Student: The target is a bacterial toxin YdaT domain-containing protein: MEQQIQALKAEVLAWATERGQEYVAIEISRMFFLLNEDIGSVHLHKIEDEEGNADWKSIYNNRQQLFRWLRGDSKASLRNVLALSSAIKAALPAERRARVNGETINYLVSIASKEFAAAISSVLLDDGDMSQRISGAVAALHAIRPHHHRLTTV

The starting binder is this nanobody: QVQLQESGGGLVQAGGSLRLSCAASRSDSILFKVNWYRQPPGMQRELVATIGSLDKTKYADSVKGRFTISRDRARNTVYLQMNSLKPEDTGVYYCNAQVFRTDRPGSEEYWGQGTQVTVSS

Folding the sequences together gives this model.
């Protein structure tokens, strides 16, 4: 439980280093409201007004709250991160979410399967994308190799 | 300054498909509500489709079932997939968005310069 929360926090903080804290806060806030989590113990401000305009004060406040909890080690901070865990996982890019869930190999295999299907469709439909699709499928299969040596253990 | 760039327009035969894209020029600009408008020749600009920040969509009656608005959050880009195109879909298509900038309070409305869509019979 606590180890899973630490992995989640680490992936969100790395994501924020890549994309910026405001971007991450906006995406987590969107998932929070989309999943109807606003009736729980943790509250985030709505990030748009009734007309669909961005509410910058709410975005700023959500960013401050979220990153205070993500950096904190108190029981309250950990509880708040746990309460947000579904929204955070939904907001994370698929590869980061797969790492948090221990599913990196499954994610890479799913990408390779999609690229393979796209290459086959291109061949069957005789469209102009075949060479690009084949190259994409090969690259996706190669991305799996570093993880293939995973031991069969729990 | 923020600029919205439309792309994907062109000439297509009736019954064909096109996919329009709308992207912000700055990486620190985040699209919230995004609208697609079109201006047919000699007519006023009309709303075609809307996508909100929670991805709720609305469509003009004339395009329902044929057009799909969508968002790629990772690329900060909004698309308009136009299928079963008709000559009356001809016009200049404009992206209109509420844009949040991280360097100042509030958000502002921006318009793209437009992309021409021509549907031949």
């Amino acid at each position: 439980m606590e180890q899973q929360i630490q992995a989640l926090k680490a992936e969100v903080l790395a994501w924020a280093t890549e994309r910026g804290q405001e971007y991450v806060a906006i995406e987590i806030s969107r998932m929070f409201f989309l999943l109807n989590e606003d009736i729980g113990s943790v509250h985030l401000h709505k990030i748009e007004d009734e007309e669909g305009n961005a509410d910058w004060k709410s975005i700023y406040n959500n960013r401050q709250q979220l990153f205070r909890w993500l950096r904190g080690d108190s029981k309250a901070s950990l509880r708040n991160v746990l309460a947000l865990s579904s929204a955070i996982k939904a907001a994370l890019p698929a590869e980061r979410r797969a790492r948090v869930n221990g599913e990196t190999i499954n994610y890479l295999v799913s990408i390779a399967s999609k690229e393979f299907a796209a290459a086959i469709s291109s061949v069957l439909l005789d469209d102009g994308d075949m060479s690009q699709r084949i190259s994409g499928a090969v690259a996706a299969l190669h991305a799996i190799r570093p993880h293939h040596h995973r031991l069969t253990t729990v | 300054q923020v600029q919205l760039q439309e792309s994907g327009g062109g000439l297509v035969q009736a019954g064909g498909s096109l996919r329009l894209s709308c992207a912000a020029s700055r990486s620190d600009s985040i699209l919230f509500k995004v609208n697609w408008y079109r201006q047919p020749p000699g007519m006023q600009r009309e709303l075609v489709a809307t996508i909100g920040s929670l991805d709720k969509t609305k469509y003009a009656d004339s395009v329902k079932g044929r057009f799909t608005i969508s968002r790629d959050r990772a690329r900060n880009t909004v698309y308009l997939q136009m299928n079963s195109l008709k000559p009356e879909d001809t016009g200049v298509y404009y992206c209109n968005a509420q844009v949040f900038r991280t360097d100042r309070p509030g958000s502002e409305e921006y318009w793209g310069q437009g992309t021409q869509v021509t549907v031949s019979s």

Numbering each chain sequentially, rather than by an antibody scheme, how does the binder sit?

Tutor: The structures and binding changes we discuss are computed predictions, not observations. The binder's I30 and F32 in CDR1 and F100 in CDR3 cover a largely hydrophobic target surface made of Y23, I26, I47, A54, W56 and I59. In CDR2, L54 rests against target R30, and S53 hydrogen-bonds to target E48. Binder K33 hydrogen-bonds to the backbone of target E51, while framework R73 forms a salt bridge with target E27.

Student: Call the best design so far the parent sequence. What does T102P in CDR3 do in the first round?

Tutor: It gives a predicted gain and is carried forward. Threonine lies against target E22, whereas proline only grazes target R19. Target W56 trades its contact with binder P105 for contacts with F32 and S107. Binder F100 also gains target Y23, while F32 leaves target I47. Proline restricts the backbone, so it may favor a loop shape that seats its neighbors better.

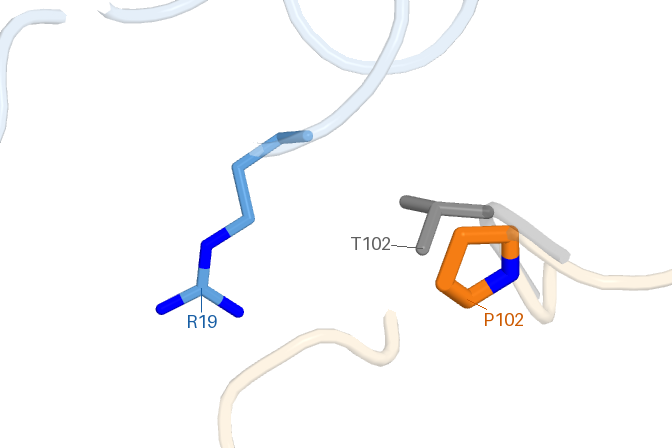
T102P near target R19, with the old binder laid onto the new pose, the old side chain gray, the new one orange and target residues blue. These views use one predicted model apiece and draw its polar contacts as dashes; the text goes by what most predictions agree on, which may be fewer bonds.

Student: What about K56R in CDR2?

Tutor: Predicted affinity is about the same, so the parent sequence stays. Lysine has no lasting target contact. Arginine hydrogen-bonds to the backbone of target E50, but binder Q98 stops packing against target N53. An extra hydrogen bond need not bring a net benefit.

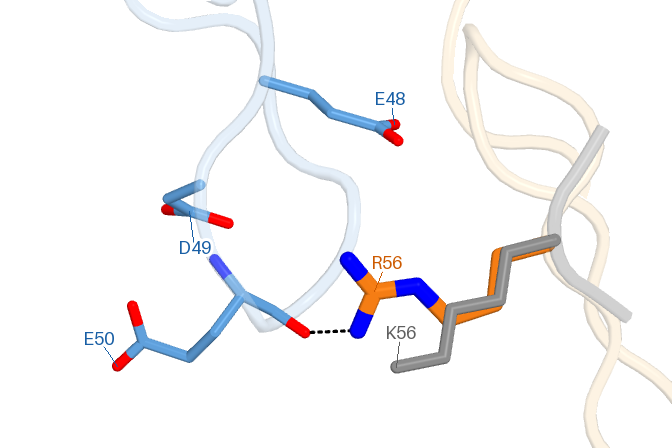
K56R with target E48, D49 and E50.

Student: And K33Y in CDR1?

Tutor: That mutation is expected to hurt badly. Lysine hydrogen-bonds to target N53 and the E51 backbone, and lies against G52. With tyrosine, the binder cannot be placed reliably, so its new contacts are unknown. A rigid ring is plausibly a poor substitute for a flexible, positive side chain beside this acidic target loop.

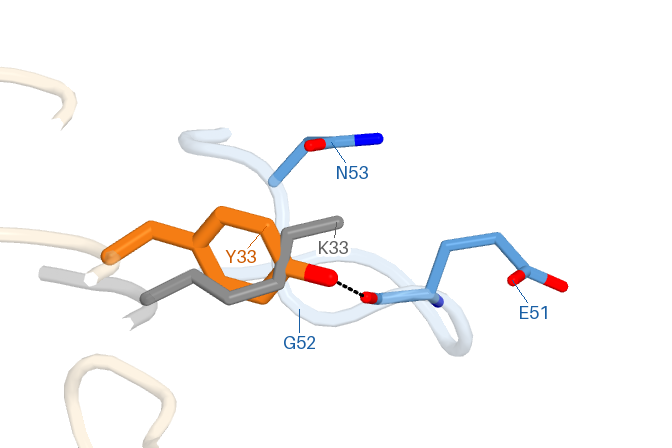
K33Y with target E51, G52 and N53.

Student: How does L54V in CDR2 fare?

Tutor: Predicted affinity decreases. Leucine fits against target R30, F33, I47 and E48. Valine keeps R30 and E48, and its backbone hydrogen-bonds to E48, but it misses F33 and I47. Although still hydrophobic, it seems too short to span the patch.

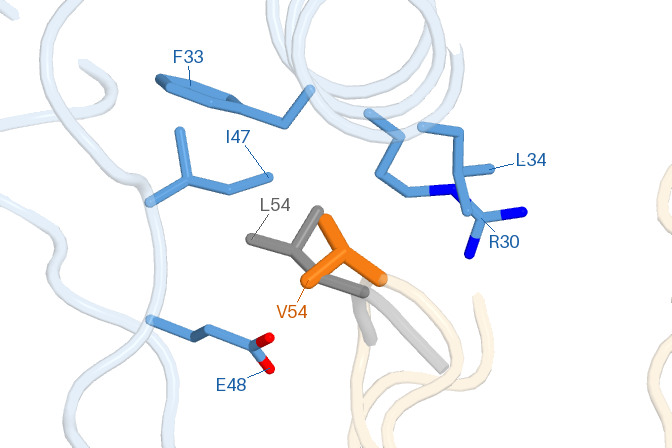
L54V with target R30, F33, L34, I47 and E48.

Student: What does L54R do at the same position?

Tutor: It brings a large predicted loss. Leucine's packing gives way to glancing contacts with target F33, N36, D38 and E48. Binder F32 gains target E48 but loses W56, and binder K33 and Q98 lose their hydrogen bonds to target N53. A long, positive side chain probably fits poorly on a partly hydrophobic patch beside target R30.

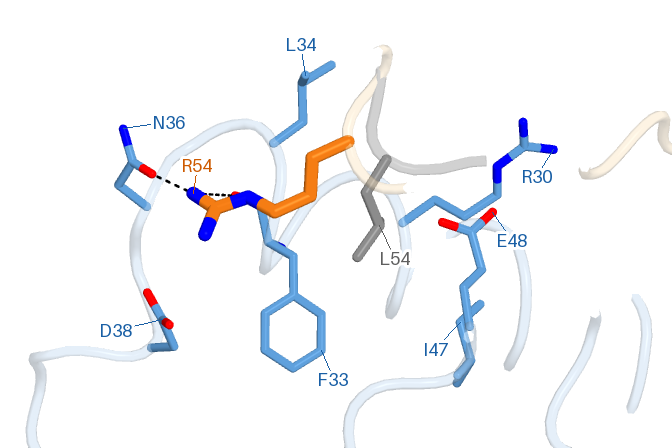
L54R among target R30, F33, N36, D38, I47 and E48.

Student: Back in CDR1, what happens with F32E?

Tutor: Predicted affinity decreases sharply. Phenylalanine sits against target I26, A54, W56 and I59, and the glutamate variant has no dependable placement. The likely cost is taking a charge out of water and putting it among nonpolar side chains.

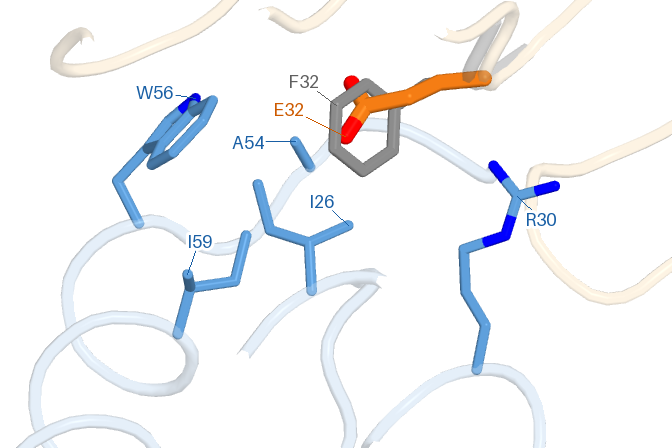
F32E laid onto the earlier design's pose, with target I26, R30, A54, W56 and I59.

Student: The next round is L54N. How does it compare?

Tutor: It is expected to hurt a great deal. Asparagine merely brushes target E48, giving up leucine's packing. Hydrogen bonds also disappear between the binder's L31 backbone and target R30, and from binder K33 and Q98 to target N53. Asparagine is close to leucine in size, which suggests that polarity is the trouble.

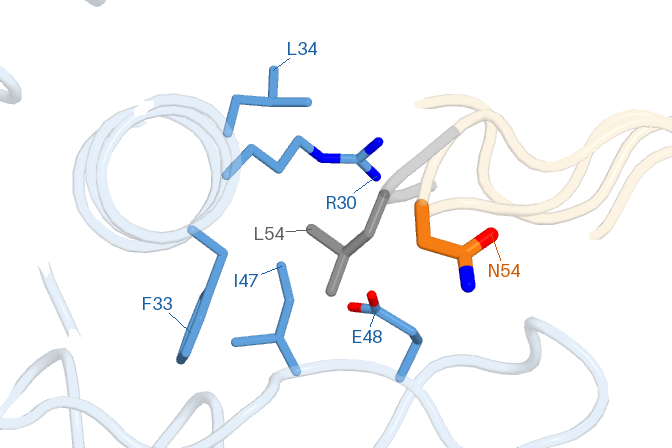
L54N with target R30, F33, L34, I47 and E48.

Student: And L54S?

Tutor: This is another large predicted loss. Serine hydrogen-bonds to target E48 through both backbone and side chain, but leucine's packing is gone. Those bonds apparently cannot repay the loss of buried hydrophobic surface.

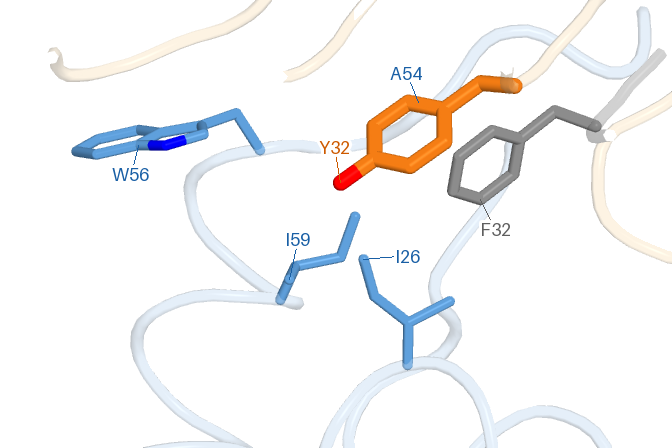
L54S with target R30, F33, L34, I47 and E48.

Student: What comes of F32Y?

Tutor: Predicted affinity decreases steeply. Phenylalanine's contacts with target I26, A54, W56 and I59 have no trustworthy counterpart, because the variant's position is uncertain. Tyrosine adds only a hydroxyl, so this nonpolar site may lack either room or a hydrogen-bond partner for it.

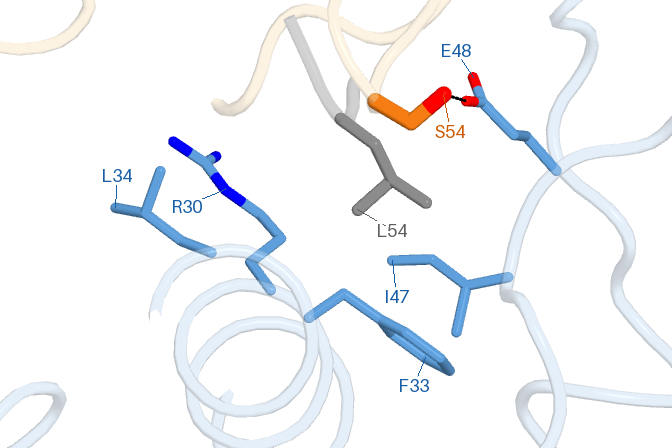
F32Y with target I26, A54, W56 and I59.

Student: How about S29F, also in CDR1?

Tutor: The predicted loss is large. Serine only skims target Y23, and with phenylalanine no convincing arrangement of the complex emerges. The bulky ring might disturb the loop that carries binder I30 and F32, though the contacts do not establish that.

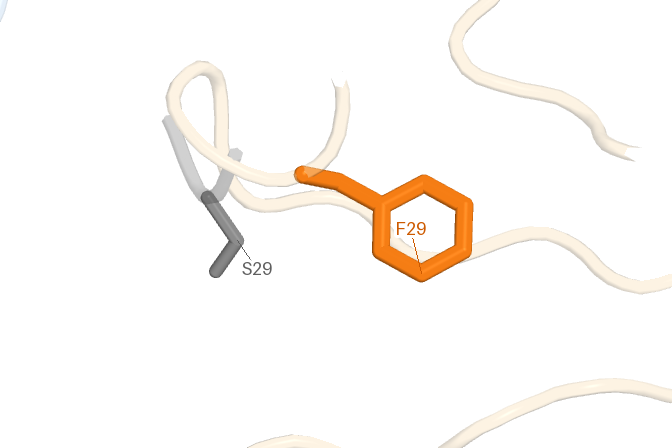
S29F laid onto the earlier design's pose, with no target residue close enough to draw.

Student: How about S29V?

Tutor: It is expected to help, and it joins T102P in the parent sequence. Valine skims target Y23 just as serine does, while binder L54 loses its packing with target I47, and binder Q98 with target N53. These contacts do not explain the gain. Perhaps a compact, branched residue steadies CDR1 where a large ring cannot fit.

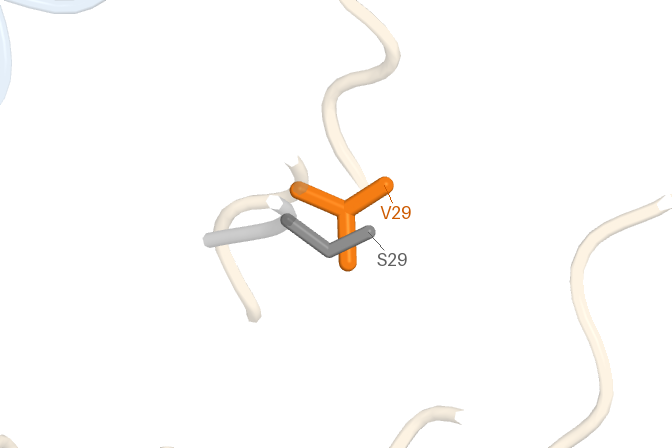
S29V, with no target residue close enough to draw.

Student: On that parent sequence, what does F32L do?

Tutor: Predicted affinity increases, and the mutation is kept. Of phenylalanine's target partners, I26, A54, W56 and I59, leucine retains only W56. However, binder L54 picks up target K46 and I47, and binder D55 meets target L34, although the salt bridge from binder K58 to target E51 goes. A smaller side chain may let CDR2 settle closer, without bringing in the polar groups of glutamate or tyrosine.

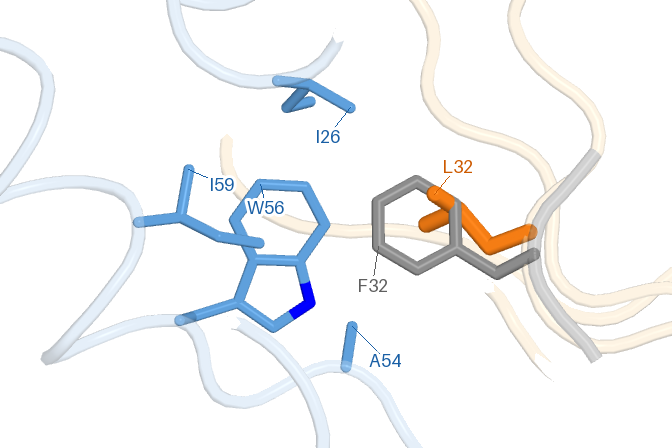
F32L with target I26, A54, W56 and I59.

Student: This round repeats K56R in the new background. What is the result?

Tutor: Predicted binding is again essentially unchanged, and lysine stays. It has no persistent target contact, while arginine comes near the similarly positive target K46. The binder's L31 backbone gains a hydrogen bond to target R30, so small effects may cancel.

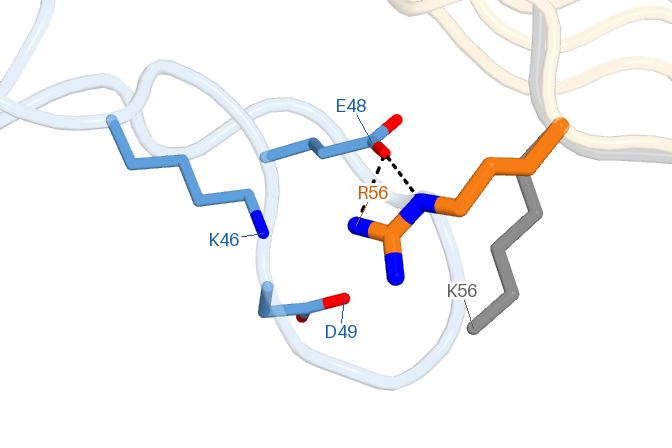
K56R with target K46, E48 and D49.

Student: Turning to CDR3, what about G106Y?

Tutor: That is a predicted loss. Glycine's backbone hydrogen-bonds to target Y60, whereas tyrosine loses that bond and only grazes target W56. Binder S53 gains packing with target E48, and binder Q98 a hydrogen bond to target N53, without making up the difference. Glycine may permit a backbone shape that larger residues resist.

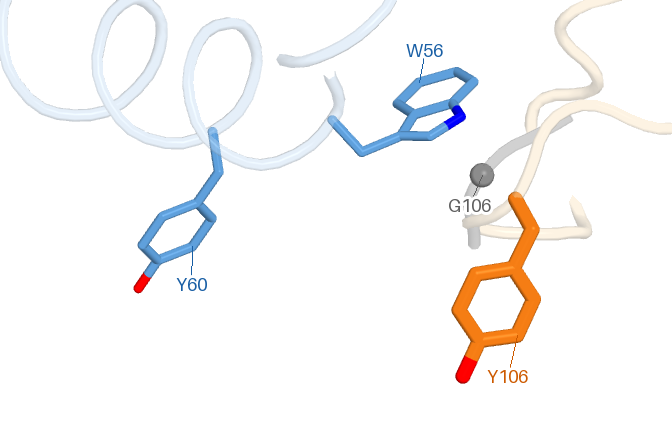
G106Y with target W56 and Y60.

Student: And next door, P105L?

Tutor: It is expected to hurt severely. Proline has only light contact with target Y60, leucine has no stable contact, and binder Q98 gains a hydrogen bond to target N53. Such small changes do not account for the size of the loss. Proline's real job may be to hold CDR3 in shape.

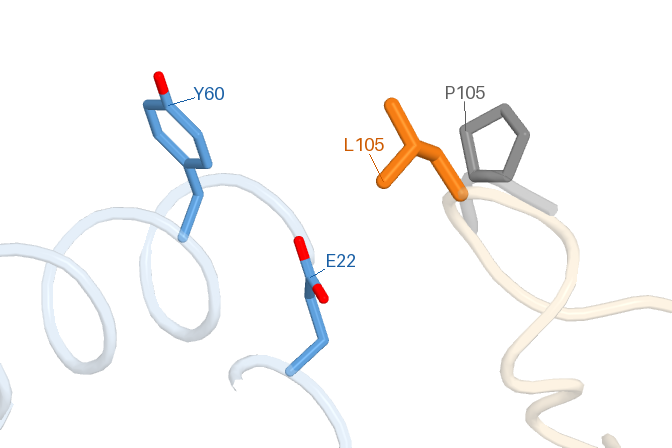
P105L with target E22 and Y60.

Student: What does Q98S in CDR3 change?

Tutor: Predicted affinity holds about level, and the parent sequence keeps glutamine. Neither residue has a consistent target contact in this background, which fits a position that contributes little directly.

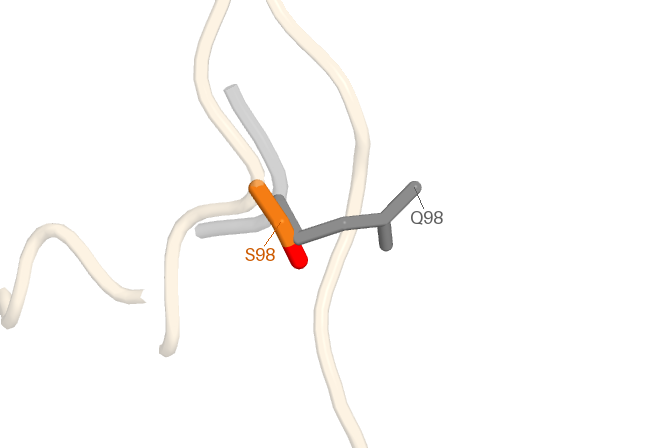
Q98S, with no target residue close enough to draw.

Student: Which design is best overall?

Tutor: S29V/F32L/T102P, which shows a large predicted gain over the start and has a confidently modelled interface. Its sequence is: QVQLQESGGGLVQAGGSLRLSCAASRSDVILLKVNWYRQPPGMQRELVATIGSLDKTKYADSVKGRFTISRDRARNTVYLQMNSLKPEDTGVYYCNAQVFRPDRPGSEEYWGQGTQVTVSS

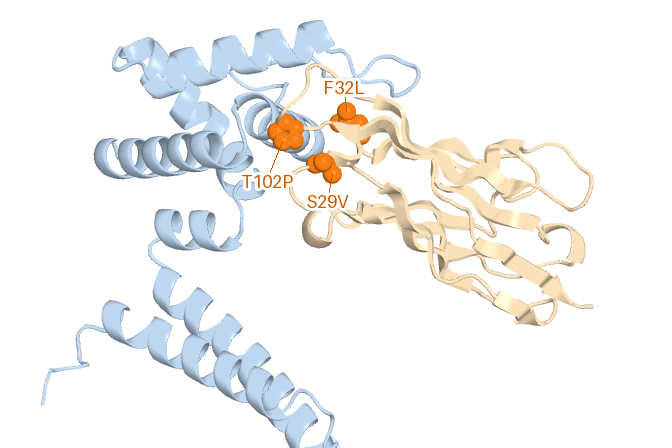
The whole final complex, with the target pale blue, the binder pale orange and the S29V/F32L/T102P side chains as orange spheres.

Student: So what does this target want from a binder?

Tutor: The predictions favor hydrophobic cover in two places. Binder I30, L32 and F100 cover the target surface around Y23, I26 and W56, while binder L54 spans target R30, F33 and the loop from K46 to E48. Leucine is the best residue tried at both 32 and 54. Avoid glutamate or tyrosine at 32, and shorter, polar or charged replacements at 54.

Around those patches, the predictions favor keeping binder K33 against the target's E51 backbone, rather than substituting tyrosine. The salt bridge from binder R73 to target E27 is present in both the starting and final designs, though R73, like I30 and F100, is never varied.

They also favor residues that seem to shape the binder's loops: valine at 29, proline at 102 and 105, and glycine at 106. Avoid bulky rings at 29 and 106 and leucine at 105, since even a residue with little target contact can matter greatly to predicted affinity.